# Designing a minibinder against a TetR/AcrR family transcriptional regulator

Target sequence: MRSVADDLTTRARIRDAAIVLFGRDGFSRATIRSVAAQAGVSPGLVIHHFGSKAALREACDQHVLRQTAGQGKEKADPEATRLLIQDYLDHPDHYASEITYIRRTLSDESEAGDAFFDAVVSQTEDILRSGIQAGTIRDVDDLRAVAVVIASNSLSLLMLGRHASRALGAPVTGPHGIGPEMLRKLTLPALDIYTHGLYADTRFLDAAREVLQTRKPEGSMPREPRNSRPGVA

Starting binder, 82 residues: MSKEEIKELARRAMYVAERAPELFNRSKSSKNRFIAARIERSSSRGTIAIEDGRATPEQMEAFEEYLERAEKELEEIEEKLR

Co-folded model of the target and the binder:
Amino acid sequence: MRSVADDLTTRARIRDAAIVLFGRDGFSRATIRSVAAQAGVSPGLVIHHFGSKAALREACDQHVLRQTAGQGKEKADPEATRLLIQDYLDHPDHYASEITYIRRTLSDESEAGDAFFDAVVSQTEDILRSGIQAGTIRDVDDLRAVAVVIASNSLSLLMLGRHASRALGAPVTGPHGIGPEMLRKLTLPALDIYTHGLYADTRFLDAAREVLQTRKPEGSMPREPRNSRPGVA
Amino acid sequence: MSKEEIKELARRAMYVAERAPELFNRSKSSKNRFIAARIERSSSRGTIAIEDGRATPEQMEAFEEYLERAEKELEEIEEKLR
């Protein structure tokens, strides 16, 4: 007779196997039978625990999002920042399956990929909102647009890790070239840019505002953006 | 550790691995969400490793000590949510 704990372990095995196979083969090509074989269970047991391949995909998405939700945490909470940096430096391989899954999901250009990216943006937006409320992140005009920028930058390194490592002169190690030395080299420069910005003054921002204001769609405000500090330089 | 003690450790660890996502979803604290996510991963993978026979006796004792700390961390997170 199977206990409750045995059922929970079996469910976790199936989900973990699915993350590996969906990442490796893509959602369309991976099958319930192949997931079952990878997990060491019958296909019927996969259906018992999840109901369908689509429901299994959703469980994988939720798990992966929880495991990678810390990608923007360093901007909202300094203690979370310390823990995240330490974890990545100590255990870069802990995220290998999740990174492969994310890369595949975003590359497939599907409704599921769209939903996954939207979930990453929503998580990033929530993290930034919490930081603004706590006073660790300054207020911004278009929080969702900023969240898209942040999420896109974070996700780009998952796609470009090998290239970033090579360009930094770091060993190409870890999942998809995302190794500890690459992370050591990028962490402080990235935080410095988020903390201080890169440009010495507002000239580039002002030039962009001038162009975008003269080309605004009908009904847009013609005045300066709602950001209260556009010229502090 | 006897076979029955190993099964009890695995059962206990899997309950921890299932509770952690619940607390993750309820928490708005980035620190607490990170802690809960780590506990989910470590507890689940540790349980599977033990049930597959891939853990040495020393690793199982270390895992039990880890699990005691993880349980306390989840309790602290839950307390803050009340």

The site on the regulator was mostly helical. Binder helix 1 lay against target A5, L8 and T9 and reached R66. Binder helix 2 met a more varied target surface, including hydrophobic L83 and L84, basic R13, R15 and R66, and acidic D87 and E98.

All structures and binding effects here were computed rather than measured, and may be mistaken. Each design was made from the best one so far, the incumbent, and compared with it.

## 1. M to Y at position 14

In a word, the predicted effect of this swap was worse, and by a wide margin. Binder M14, on helix 1, had rested against target L8 and T9. The tyrosine kept L8 but traded T9 for A5, while binder R11 lost its own contact with target A5. A rigid ring may have fitted less easily than flexible methionine. The starting design stayed the incumbent.

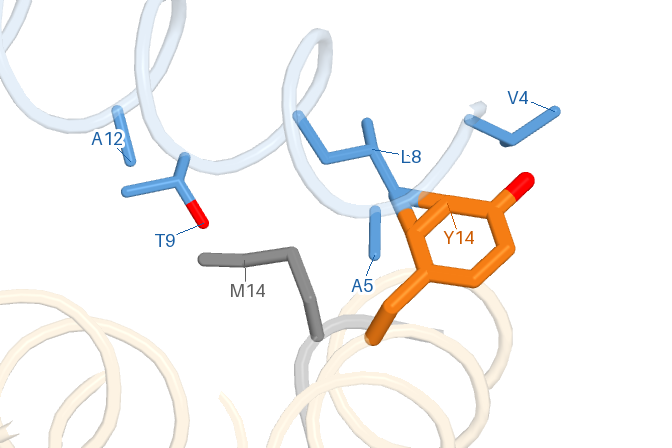
M to Y at binder position 14, with the old side chain gray, the new one orange, and target V4, A5, L8, T9 and A12 blue. These views use one predicted model apiece and draw its polar contacts as dashes; the description keeps to bonds found in a majority of the models.

## 2. S to A at position 44

With this swap, the modelled association seemed to deteriorate. Binder S44, on helix 2, had only grazed target A12, R15 and D16, and alanine made no lasting contact. The hydroxyl may have suited these partly charged surroundings, although such faint contacts offered little evidence. Serine was retained.

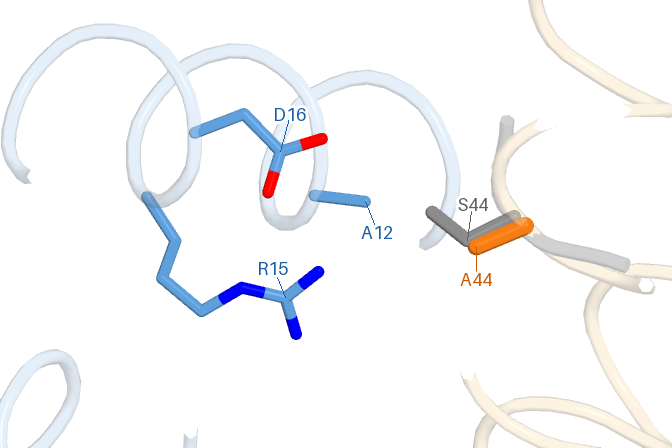
S to A at binder position 44, with target A12, R15 and D16.

## 3. E to D at position 18

Relative to the incumbent, this swap gave a better predicted binder. Both residues leaned on target L8 from helix 1, and elsewhere binder E51 lost contact with target T9, so the contacts did not explain the gain. Possibly the shorter side chain placed its charge more comfortably beside the leucine. D18 was carried forward.

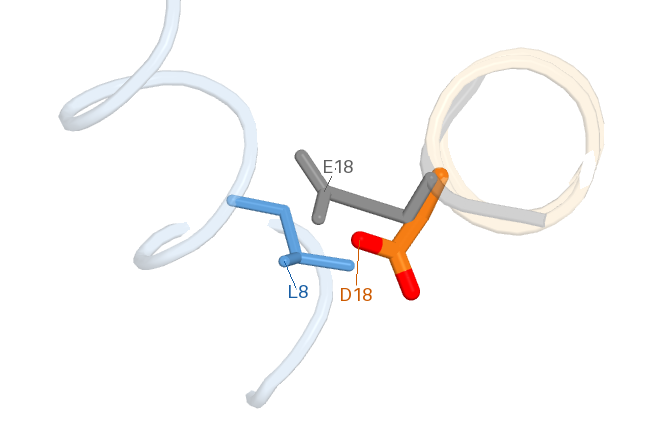
E to D at binder position 18, with target L8.

## 4. E to R at position 40

This swap was predicted to strongly disfavor complex formation. Binder E40, on helix 2, had formed salt bridges with target R15 and R66 and hydrogen bonds with H63 and Q67. With arginine, the binder could not be placed reliably. A positive charge facing the target's arginines probably turned attraction into repulsion, and the swap was dropped.

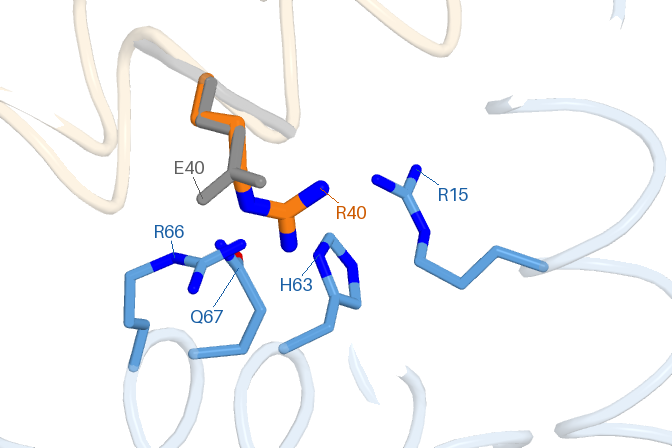
E to R at binder position 40, laid onto the earlier design's pose, with target R15, H63, R66 and Q67.

## 5. F to Y at position 24 and F to L at position 63

The one-word prediction for this pair was worse. Binder F24 had touched target R66 and A69; tyrosine kept R66, lost A69 and hydrogen-bonded to Q123. Binder position 63, on helix 3, had no stable target contact with either residue, so leucine might instead have loosened the binder's own packing. Neither swap could be blamed individually, and the pair was set aside.

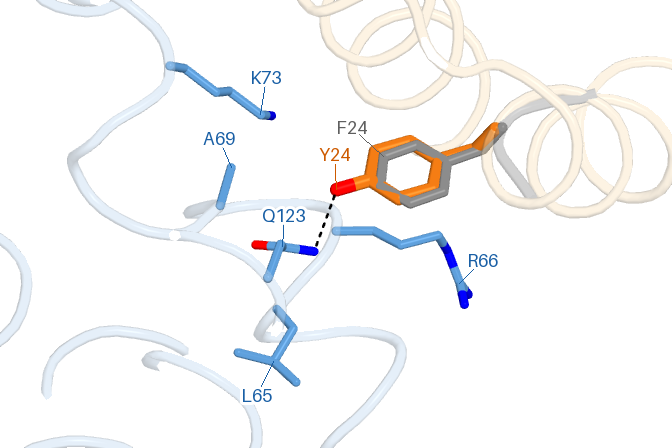
F to Y at binder position 24, with target L65, R66, A69, K73 and Q123.

## 6. S to G at position 30

With glycine here, the computed association seemed to improve. Binder S30, on helix 2, had sat against target D77, whereas G30 hydrogen-bonded to it through the backbone. Removing the side chain may have let the main chain approach more closely, outweighing glycine's usual cost in a helix. This design became the incumbent.

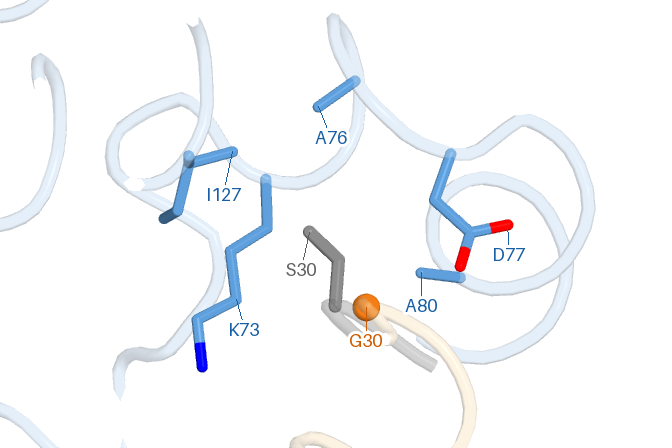
S to G at binder position 30, with target K73, A76, D77, A80 and I127.

## 7. K to N at position 28

Compared with the incumbent, this design was predicted to bind about equally well. Binder K28, in a loop, had brushed target S130, and asparagine brushed target K73 instead. Neither contact seemed substantial enough for the lost charge to matter. The incumbent stood.

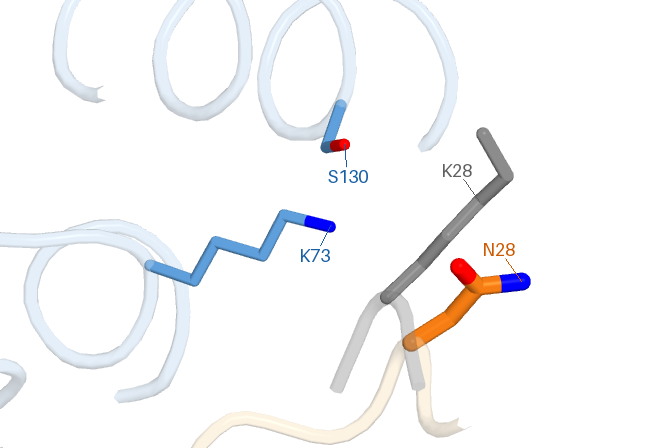
K to N at binder position 28, with target K73 and S130.

## 8. R to Q at position 33 and D to Q at position 52

Together, these swaps were expected to disfavor complex formation heavily. On helix 2, binder Q33 gained a hydrogen bond to target K73, which R33 had only skimmed. Binder Q52, however, gave up the salt bridge between D52 and target R13. That lost charge pairing was a plausible cause, though the swaps were not tested separately. Both were discarded.

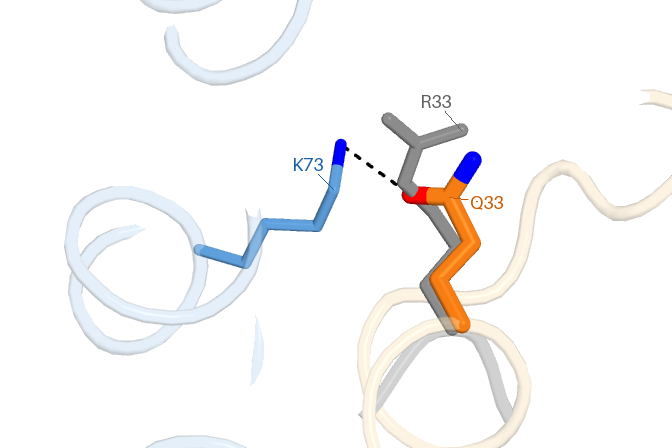
R to Q at binder position 33, with target K73.

## 9. S to T at position 2

Summed up in a word, the prediction was neutral. Binder position 2 lay in a loop at the start of the chain, where neither residue made sustained contact with the target. The added methyl group presumably had nothing to engage, and S2 remained.

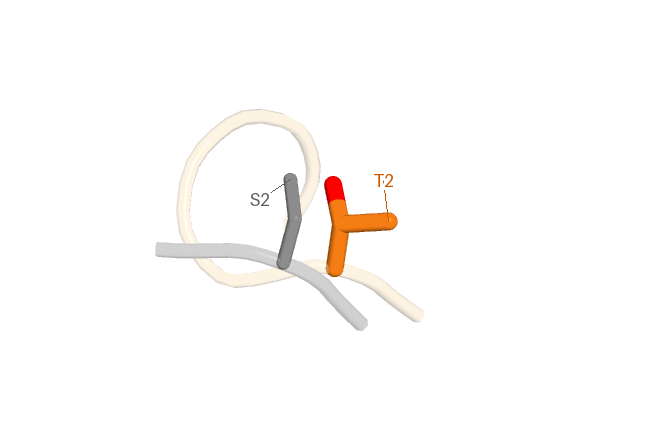
S to T at binder position 2, with no target residue near enough to draw.

## 10. Y to M at position 15 and E to T at position 40

With these swaps, the modelled association seemed to deteriorate sharply. Binder Y15, on helix 1, had covered target V4 and L8, while binder E40 had paired with target R15 and R66. No dependable bound arrangement emerged for the variant. Short, neutral threonine could not reproduce those salt bridges, consistent with the need for glutamate suggested by design 4, but methionine may also have contributed. Neither swap was kept.

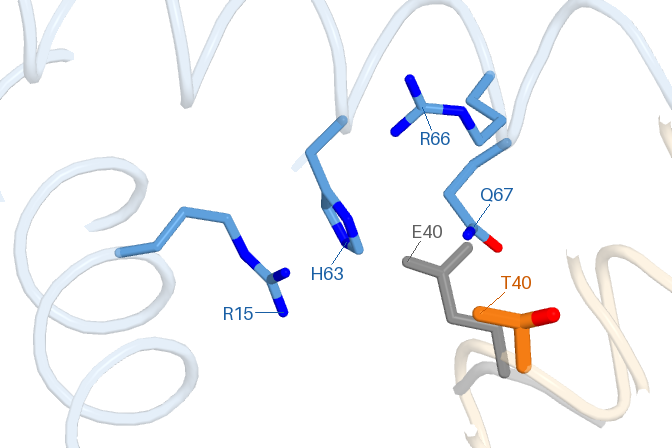
E to T at binder position 40, with target R15, H63, R66 and Q67.

## 11. R to H at position 11 and F to Y at position 24

Relative to the incumbent, this pair made a better predicted binder. On helix 1, binder H11 preserved the contact with target A5 and added a hydrogen bond to D6. Binder Y24 stayed against target R66 but lost the contact F24 had by then made with target K73. Since Y24 also appeared in the poorer design 5, histidine was a tempting explanation, but neither swap was ever tested alone. Both were carried forward.

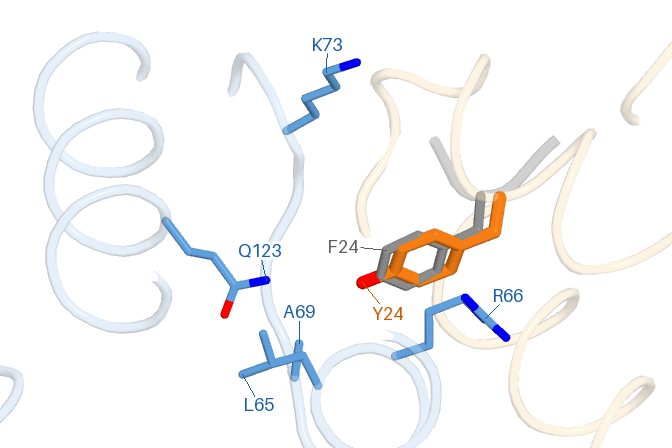
F to Y at binder position 24, with target L65, R66, A69, K73 and Q123.

## 12. H to Y at position 11 and Y to W at position 15

These swaps were predicted to work strongly against complex formation. Binder Y11 touched target R2 and A5 but lacked the hydrogen bond to D6. Binder W15 held on to target V4 and L8 while losing A5. Larger rings may have fitted this end of the target poorly, though their separate effects were unknown. The incumbent kept H11 and Y15.

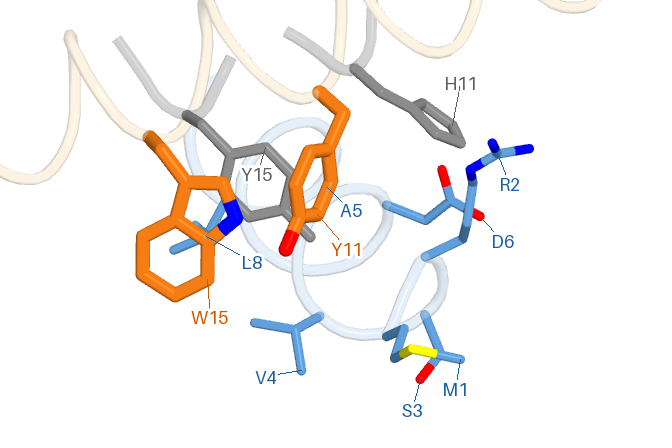
H to Y at binder position 11 and Y to W at position 15, with target residues including R2, V4, A5, D6 and L8.

## 13. K to N at position 28

Repeated on the newer incumbent, this swap was, in a word, neutral for predicted binding. Binder K28 had no persistent target contact, whereas N28 formed a hydrogen bond with target K73, backbone to backbone. Such a bond may merely have replaced one to water, bringing little net benefit. K28 stayed.

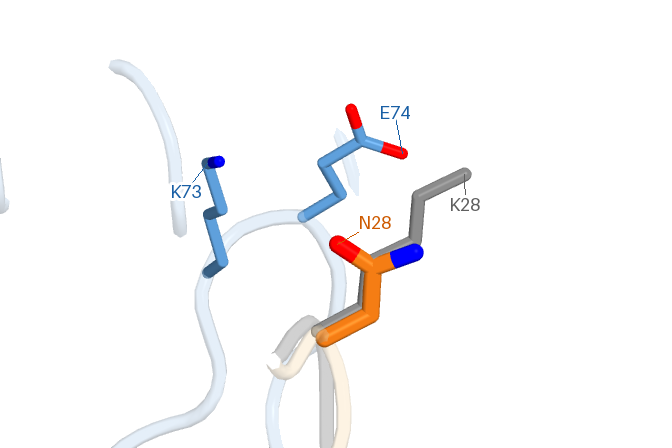
K to N at binder position 28, with target K73 and E74.

## 14. K to H at position 31 and R to Y at position 41

With this pair, the computed association seemed to weaken greatly. On helix 2, binder K31 had touched target E79 and made a backbone hydrogen bond to D77; histidine merely grazed target E74. Binder R41 had formed a salt bridge with target D87, lain against H94 and hydrogen-bonded to Y95; tyrosine contacted target Q67 instead.

The whole binder also shifted, and its R33, F34 and R45 lost contacts. The original long, basic side chains may have held the helix in place on this acidic stretch, though their roles could not be separated. Both swaps were rejected.

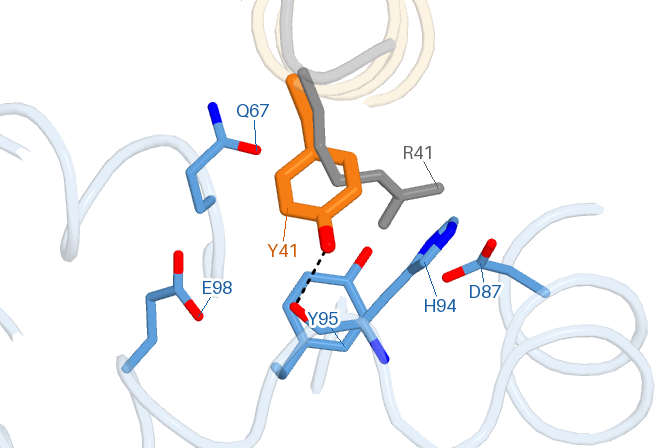
R to Y at binder position 41, with target Q67, D87, H94, Y95 and E98.

## 15. T to S at position 47

Against the incumbent, this swap yielded a roughly equivalent predicted binder. Either residue, on helix 2, made only glancing contact with target T9, so the methyl group probably mattered little. Binder M14 gained a contact with target A12 without evident benefit, and T47 was retained.

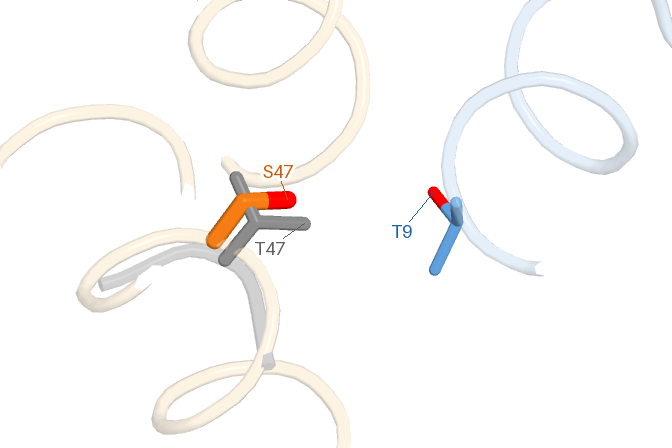
T to S at binder position 47, with target T9.

## The final design and what the target wants

The best design came from design 11 and was predicted to bind far better than the start. It carried R to H at position 11, E to D at position 18, F to Y at position 24 and S to G at position 30.

Final sequence: MSKEEIKELAHRAMYVADRAPELYNRSKSGKNRFIAARIERSSSRGTIAIEDGRATPEQMEAFEEYLERAEKELEEIEEKLR

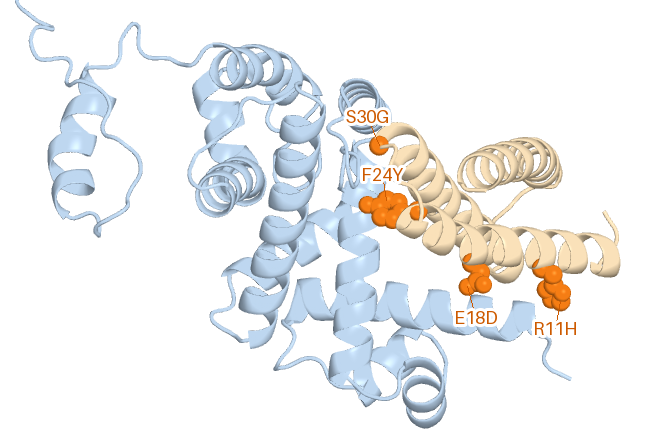
The final complex, with the target pale blue, the binder pale orange and side chains that differ from the start as orange spheres.

The predictions favored a binder whose helix 2 complemented the target's charges. That meant acidic E40 facing target R15 and R66, acidic D52 facing target R13, and basic R41 facing target D87. Binder R45 paired with target E98, while hydrophobic F34 and I48 covered target L83 and L84, and A12 and R13, respectively, although these positions were never varied. Glycine was favored at binder position 30, beside K31, and serine at 44.

On binder helix 1, the predictions favored flexible M14 and short D18 against target L8, alongside Y15, with H11 hydrogen-bonding to target D6. They argued against reversing the charge at binder position 40 and placing tyrosine at 14. With less certainty about individual swaps, they also argued against neutralizing 40, 41 or 52 and enlarging the rings at 11 and 15. A new hydrogen bond alone was no assurance of better predicted binding.